Designing a minibinder for a Methylophaga helix-turn-helix domain protein

Target sequence: MQKKAKNRAEIIEQLKERMNSFKLTVTHDPLVPEWLAADMLRLKSDVFVEIVLLDDCPLKPIYKSGGRFYRLDDIAEFYETYE

Starting minibinder sequence: SKRIEYLLETLDSYEAMLEKKAEENPEEIERALRLVREIKSFAENNGGLDLDEIKDLVKELKESVDELFSDDDPDYFTVVNVVGFLYDYFKGLQ

Predicted complex (target, then binder):
Amino acid sequence: MQKKAKNRAEIIEQLKERMNSFKLTVTHDPLVPEWLAADMLRLKSDVFVEIVLLDDCPLKPIYKSGGRFYRLDDIAEFYETYE
Amino acid sequence: SKRIEYLLETLDSYEAMLEKKAEENPEEIERALRLVREIKSFAENNGGLDLDEIKDLVKELKESVDELFSDDDPDYFTVVNVVGFLYDYFKGLQ
Repeated sequence: MQKKAKNRAEIIEQLKERMNSFKLTVTHDPLVPEWLAADMLRLKSDVFVEIVLLDDCPLKPIYKSGGRFYRLDDIAEFYETYE
Repeated sequence: SKRIEYLLETLDSYEAMLEKKAEENPEEIERALRLVREIKSFAENNGGLDLDEIKDLVKELKESVDELFSDDDPDYFTVVNVVGFLYDYFKGLQ
């Protein structure tokens, strides 16, 4: 049995479609730039960053290429709990 | 280097969205699209415009967002966040 796969898998597919709409490459484990991660949660980036940088936030940034990135799977899990 | 690649990818993504919105013919979308293309030209051509001119263009783009998009537009958060990224990028270059 998938771990809440119905909601999680649907969220992941919607997020992949949003990445594609911005012509971003979607691999099997995509990284999402911070501006798009905030967009996916319908937040302004400064609000998103304040939430993510709290000690108890489960969504952890990956620092690369001069910016912060987030695993798509982590965004989907976070979205599921905040929606 | 890698920050430039990230900048160009972000500008390509934003341009794609604006091109789609411009098909619905708001004149102000076309202005934003021209500004984005000028910023891309700067990034692609080793600063074809000087840095002060780019900062002014990005500030103009940032100021136009609330005039172009209301917060009930499905793309509102995309626009606000991308333009904020551009503003912070060029402000940090000094």

All structures and binding effects described here are computed predictions, and none has been measured.

Round 1. Here F77Y+T78A is predicted to lower binding relative to the reference, meaning the best design so far, for now the starting one. In that design, F77 on the binder's helix 4 rests against target R42, L43 and K44, while binder T78 hydrogen-bonds to target R18 and D39 and touches F22. The variant docks differently: Y77 lies against target L31, K64 and F69, and A78 only grazes S65. With the whole pose shifted, neither mutation can be judged separately, and the reference stands.

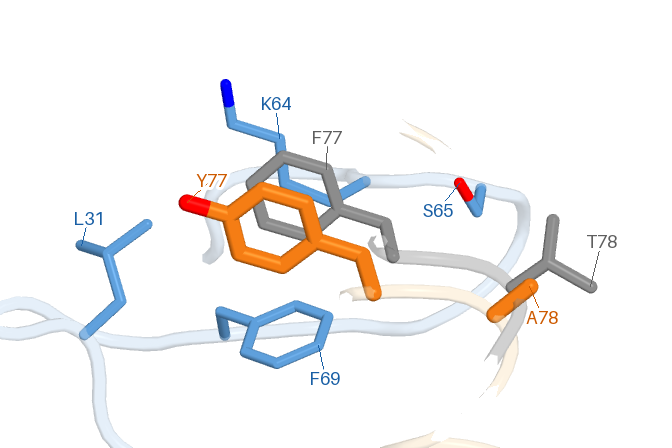
F77Y+T78A near target L31, K64, S65 and F69, with the old binder laid onto the new pose; old side chains are gray, new ones orange and target residues blue. Throughout, dashed lines are the polar contacts of just the one model drawn; some don't hold up in repeat predictions, and the text doesn't count them.

Round 2. The predicted consequence of D75E+T78F+V80I is greatly weakened binding. All three positions lie on helix 4, where the reference's D75 forms a salt bridge with target R18, T78 bonds to R18 and D39, and V80 leans on K44. Each replacement is larger, so crowding is plausible, but the variant has no reliable pose in which to check this. It is discarded.

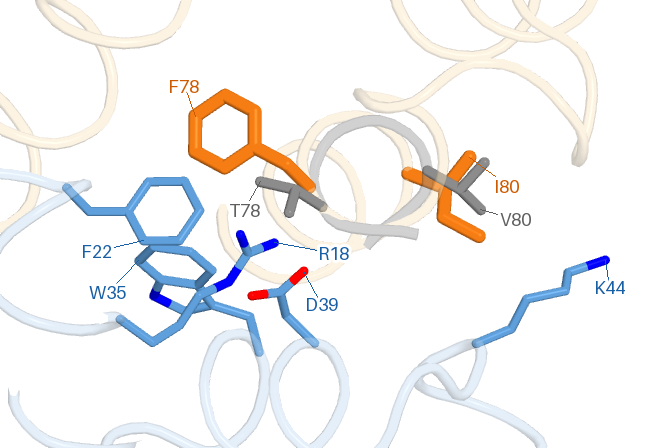
T78F and V80I beside target R18, F22, W35, D39 and K44.

Round 3. Set against the reference, the R3F+E9R variant is expected to bind much more weakly. On the binder's helix 1, R3 hydrogen-bonds to the backbone of target G66, and E9 lies against target L24. Phenylalanine has no side-chain hydrogen-bond donor, and E9R reverses a charge. Either could matter, but no trustworthy complex emerges, and neither is kept.

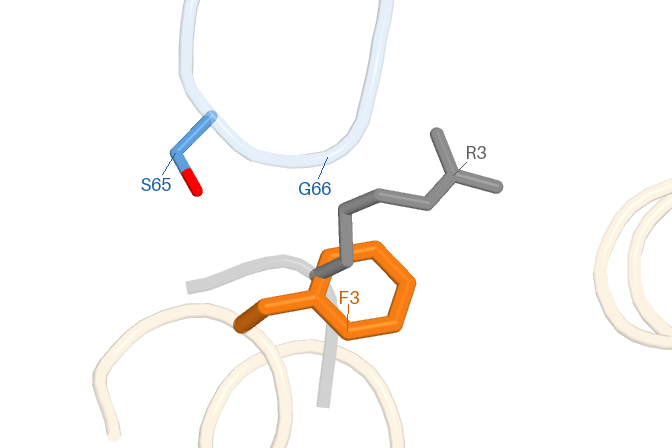
R3F next to target S65 and G66.

Round 4. Compared with the reference, the Y76V variant is probably a far weaker binder. Y76, on helix 4, lies against target K44, whose long side chain suits a flat aromatic neighbour. Valine is shorter and less favourable in a helix, so it may cost contact, local structure or both. The variant cannot be placed with confidence, and tyrosine stays.

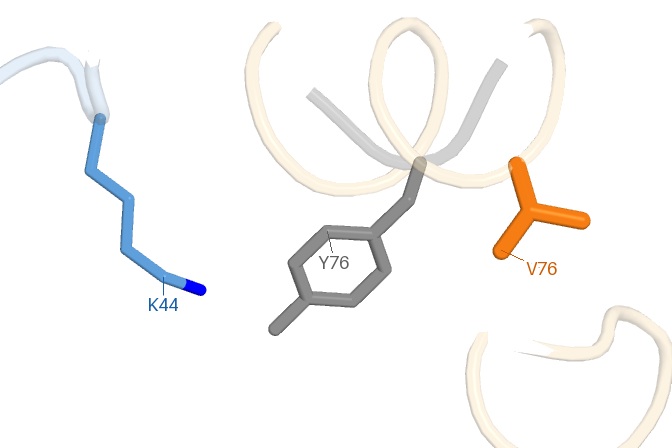
Y76V beside target K44.

Round 5. Here S13A+G84D raises predicted binding by a large margin. On helix 1, A13 gives up the serine's hydrogen bond to the backbone of target F22 but still touches F22 and W35, aromatic residues that suit a methyl group. Position 84, on helix 4, has no lasting target contact before or after, though replacing glycine may steady the helix. Binder F77 gains contact with target D39 and binder N81 bonds to the backbone of target W35, while binder K2 slips from target S65. The credit cannot be divided, and both mutations enter the new reference.

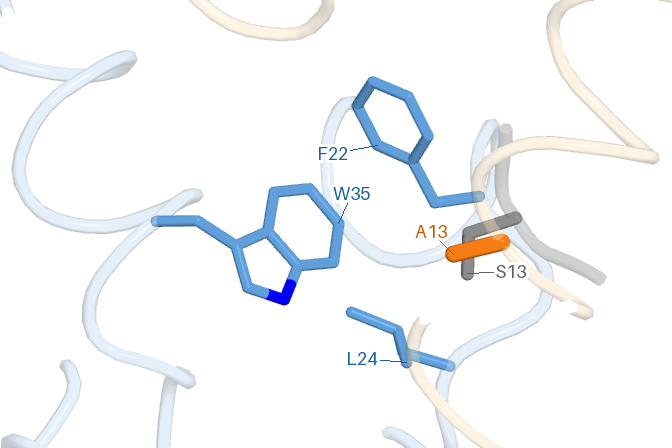
S13A among target F22, L24 and W35.

Round 6. The consequence of K2Q+P74Y is a steep fall in predicted binding. K2, on helix 1, only brushes target S65, and Q2 makes no steady contact. In the loop before helix 4, the backbone of P74 hydrogen-bonds to target R18, whereas Y74 simply rests against that arginine. Binder T78 gains packing with target D39. Losing the bond or proline's rigidity may be the cost, and the pair is dropped.

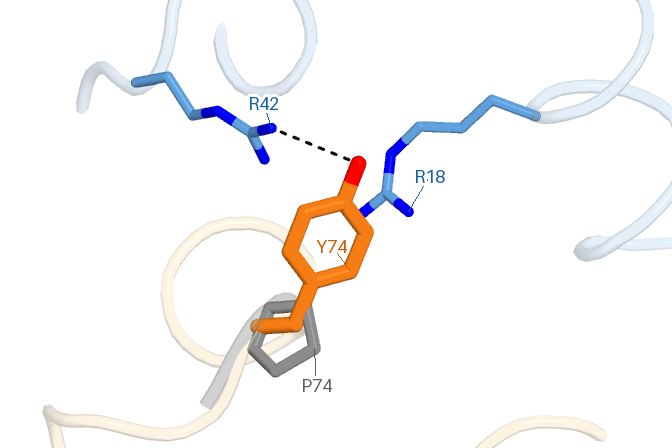
P74Y near target R18 and R42.

Round 7. The R3Q+V82Y variant is modelled as binding far more weakly than the reference. R3 by now only grazes target S65 and G66, and Q3 has no regular partner. On helix 4, Y82 touches target W35 as valine did, and binder F85 joins it there. However, binder Y6 loses target G67 and F69, and binder E9 loses L24. The larger ring may be pushing helix 1 away, although R3Q could contribute. The reference is unchanged.

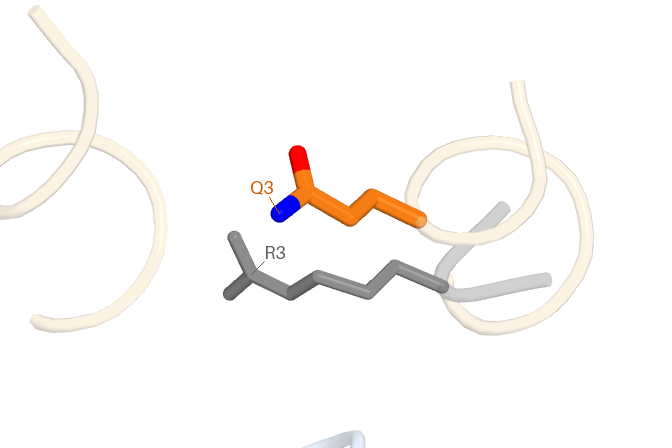
R3Q with the old binder laid onto the new pose, and no target residue close enough to draw.

Round 8. Next to the reference, the D75P+T78N variant is probably a much weaker binder. Proline removes the charge that pairs binder D75 with target R18 and restricts the backbone of helix 4. Asparagine puts a larger polar group where T78 bonds to target R18 and D39 and sits against F22 and W35. With no dependable pose, these remain possible explanations, and both mutations are set aside.

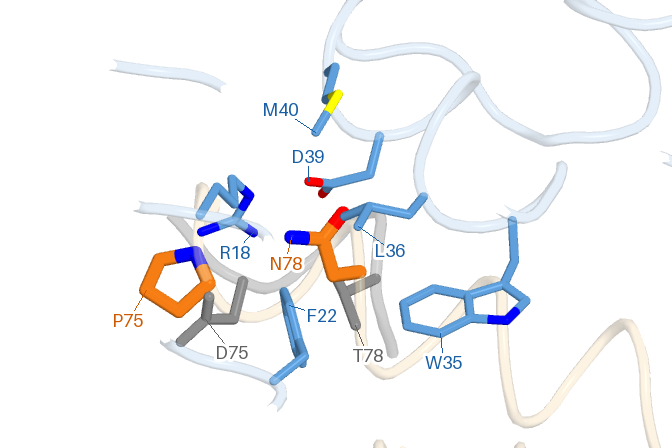
D75P+T78N laid onto the reference pose, near target R18, F22, W35 and D39.

Round 9. Here K2E keeps predicted binding about steady. The binder's lysine hardly reaches target S65, while glutamate settles against it. That a charge reversal matters so little suggests this end of helix 1 is peripheral. The reference keeps K2.

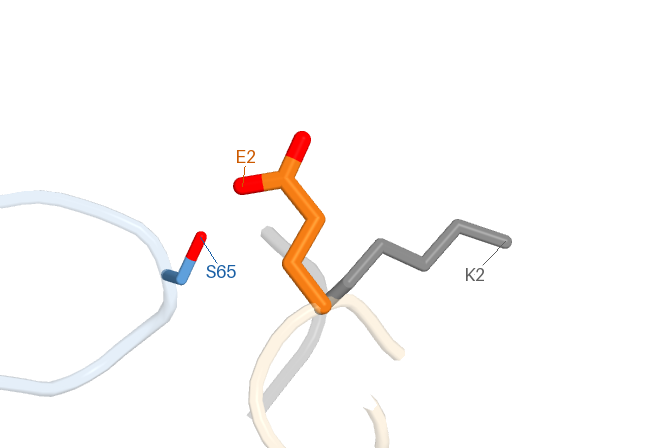
K2E beside target S65.

Round 10. The expected consequence of R3H+E5K+P74S is severely weakened binding. R3 and E5, on helix 1, both skim target S65, with R3 also near G66, and the backbone of loop residue P74 bonds to target R18. Serine could make the same backbone bond but would loosen the loop. No convincing pose is available to separate these effects, and all three mutations are left behind.

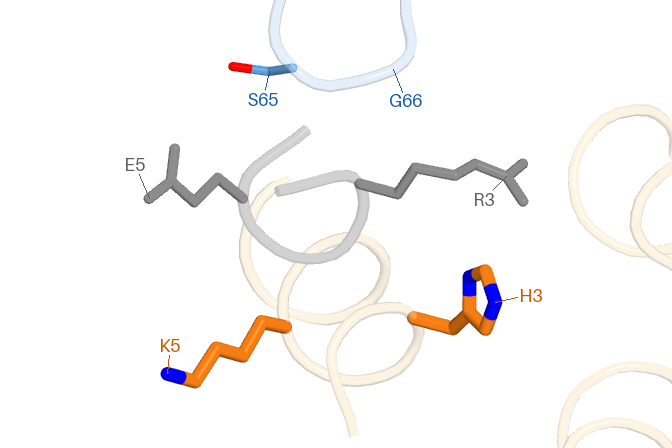
R3H and E5K laid onto the reference pose, near target S65 and G66.

Round 11. Against the reference, the T78A variant is predicted to bind more tightly. Alanine loses threonine's side-chain hydrogen bonds to target R18 and D39 and its contact with W35, yet keeps the backbone bond to D39 and nestles against F22 and D39. Binder M17 now reaches target W35, and binder D75 reaches F22, while binder Y6, T10 and A13 lose target G67, W35 and F22 respectively. A small, helix-favouring residue may let helix 4 seat better. This mutation was also in round 1, so its effect evidently depends on the surrounding sequence. It joins the reference.

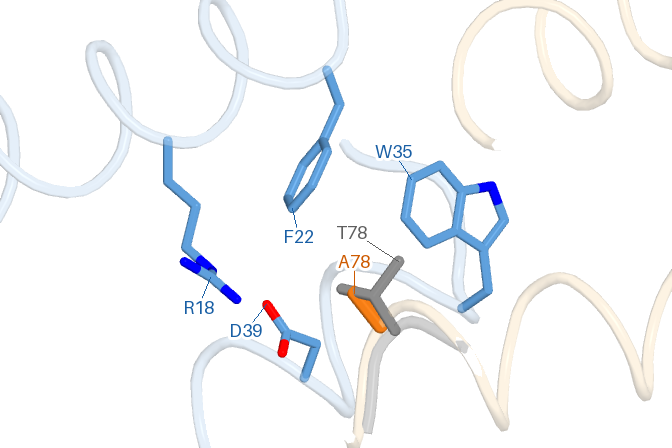
T78A among target R18, F22, W35 and D39.

Round 12. Versus the reference, the D73Y variant is probably an equally good binder. In the binder's loop, D73 only just reaches target R42, and the tyrosine finds no steady partner. Binder Y6 picks up target S65, while binder P74 loses its backbone bond to target R18, which suggests that this bond is dispensable. D73 is retained.

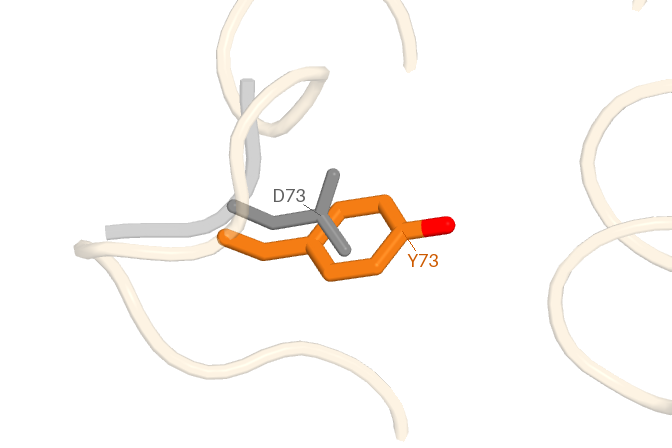
D73Y, with no target residue close enough to draw.

Round 13. Here F77Y+N81R sharply lowers predicted binding. The reference's F77 covers target D39, R42, L43 and K44. One helical turn along, N81 hydrogen-bonds to the backbones of target W35, L43 and S45 and to the S45 side chain. A long, positive arginine is unlikely to reproduce that compact network, especially beside target K44. This makes N81R the likelier cause, though there is no reliable pose to confirm it. Neither mutation is adopted.

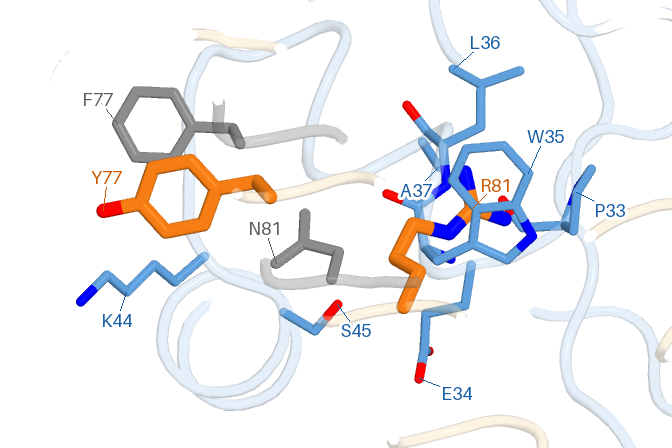
F77Y+N81R laid onto the reference pose, near target E34, W35, K44 and S45.

Round 14. The modelled consequence of Y6Q+A78Q is much weaker binding. On helix 1, the ring of Y6 lies against target P33 and F69, while A78 on helix 4 fits against target F22 and D39. Glutamine removes the aromatic surface at the first site and adds polar bulk at the second. The variant docks with no certainty, and the reference holds.

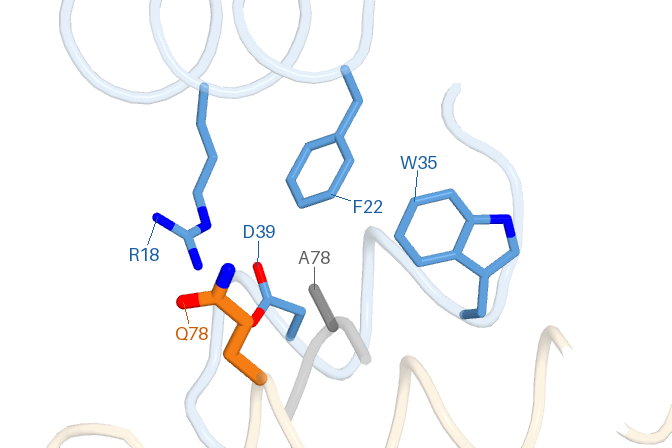
A78Q beside target R18, F22, W35 and D39.

Round 15. The N81D+V82M variant is expected to bind far less tightly than the reference. Aspartate has nearly the shape of asparagine but cannot donate hydrogen bonds, so it probably fails to serve the backbone oxygens around target W35, L43 and S45. Methionine also lengthens the side chain that binder V82 presents to target W35. No credible pose results, and the pair is rejected without either being singled out.

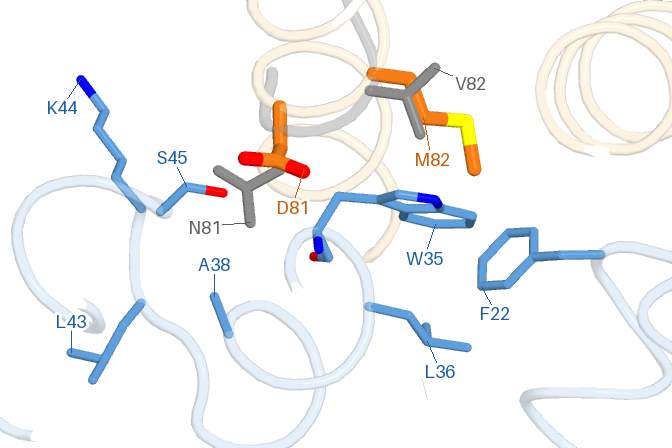
N81D+V82M laid onto the reference pose, near target F22, W35, L43, K44 and S45.

Round 16. Compared with the reference, the M17Y+A78F variant is probably the weaker binder. On helix 1, M17 touches target F22 and W35, but Y17 reaches only F22. F78 keeps the backbone bond to target D39 and lies against F22 and W35, giving up alanine's packing with D39. Binder R3 gains target G66, and binder Y6 gains target G67 and a bond to the E34 backbone. A ring can thus be accommodated at 78, though the two new rings may fit less snugly. The reference stays.

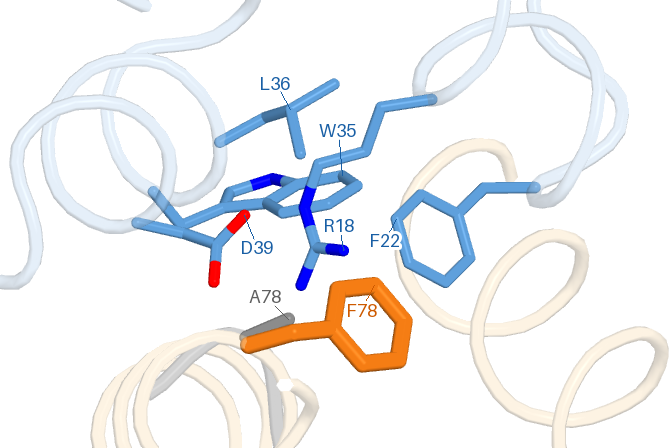
A78F among target R18, F22, W35, L36 and D39.

Round 17. Here F77K is predicted to lower binding drastically. The binder's phenylalanine spreads across target D39, R42, L43 and K44. Lysine removes that flat hydrophobic surface and brings a positive charge toward R42 and K44, which plausibly explains why no well-defined pose is found. The lysine is not kept.

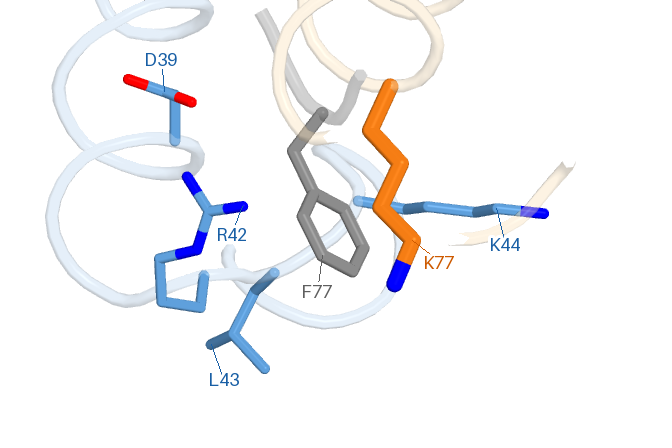
F77K laid onto the reference pose, beside target D39, R42, L43 and K44.

Round 18. The predicted consequence of Y6N+M17F, both on helix 1, is weakened binding. Where Y6 rests on target P33 and F69, N6 only skims S65, G67 and F69. Like the tyrosine before it, F17 touches target F22 but misses W35. Binder T10 and Y76 regain target W35 and K44 respectively, while binder D75 loses F22. Thinner packing at either mutated site could be responsible, and the reference is retained.

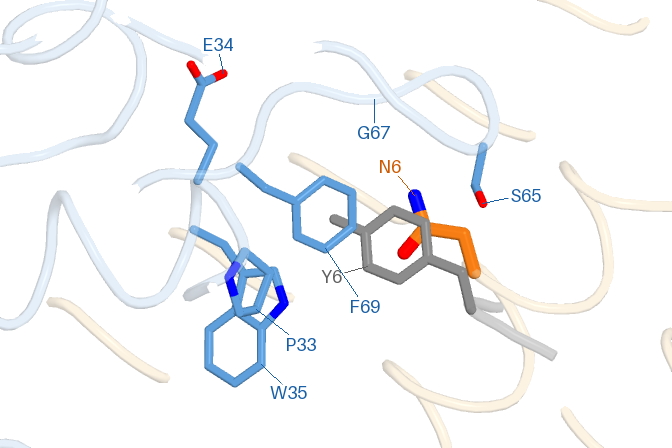
Y6N near target P33, W35, S65, G67 and F69.

Round 19. Set beside the reference, the L8I+F77Y+F85Y variant is predicted to bind more tightly. Position 8, on helix 1, has no steady target contact in either form. Y77 preserves the phenylalanine's contacts with target D39, R42, L43 and K44. Further along helix 4, Y85 hydrogen-bonds to the backbone of target G66, where F85 had no lasting partner. Binder R3 gains target S65, and binder Y6 trades target P33 for G66. The new bond is an appealing explanation, but no variant isolates it. All three mutations are carried forward.

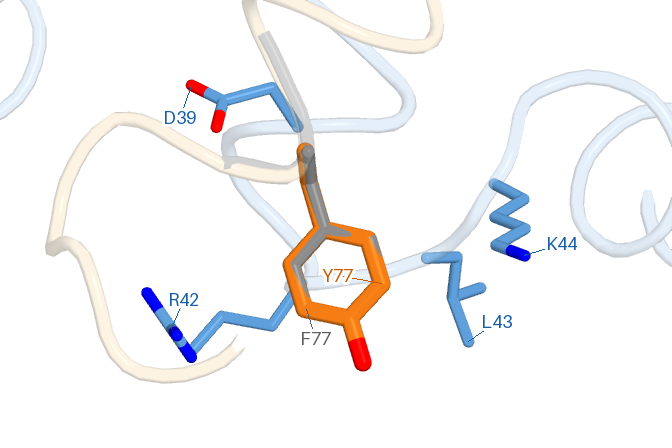
F77Y against target D39, R42, L43 and K44.

The round 19 variant is the best design overall. It carries L8I+S13A+F77Y+A78 in place of threonine, together with G84D+F85Y, has a confidently modelled interface, and is predicted to bind far better than the starting design.

Final minibinder sequence: SKRIEYLIETLDAYEAMLEKKAEENPEEIERALRLVREIKSFAENNGGLDLDEIKDLVKELKESVDELFSDDDPDYYAVVNVVDYLYDYFKGLQ

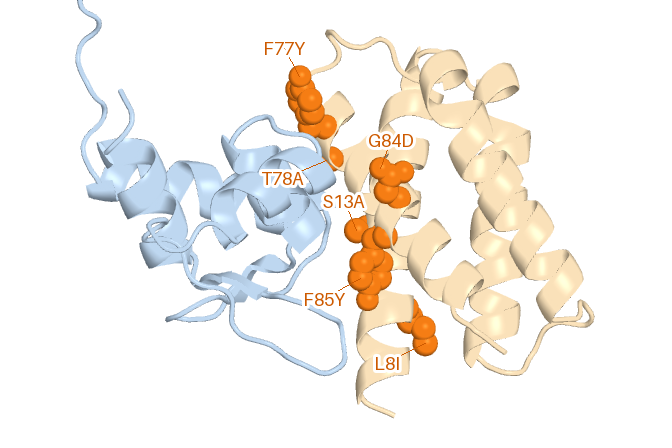
The final complex, with the target pale blue, the binder pale orange and the side chains that differ from the start as orange spheres.

For this target, the predictions favour an interface carried mainly by the binder's helix 4. Position 77 wants an aromatic ring across target D39, R42, L43 and K44, and position 78 does best with a small alanine against target F22 and D39. Asparagine at 81 supplies hydrogen bonds to target W35, L43 and S45. The favoured design also has an acidic D75 paired with target R18, compact valines at 80 and 82 against target K44 and W35, and a tyrosine at 85 reaching the target G66 backbone.

On the binder's helix 1, the predictions favour an aromatic residue at 6 by target F69, alanine at 13 by W35, and a flexible methionine at 17 spanning F22 and W35. These preferences rest on combined mutations, so they are less certain.

The clearest things to avoid, each predicted to be very costly alone, are lysine at binder position 77 and valine in place of Y76. Variants that put a charge at 81, enlarge 78 or 82, or replace R3, P74 or D75 also fare poorly, though always alongside other changes. Binder positions 2 and 73 tolerate the single substitutions tried, with no predicted gain.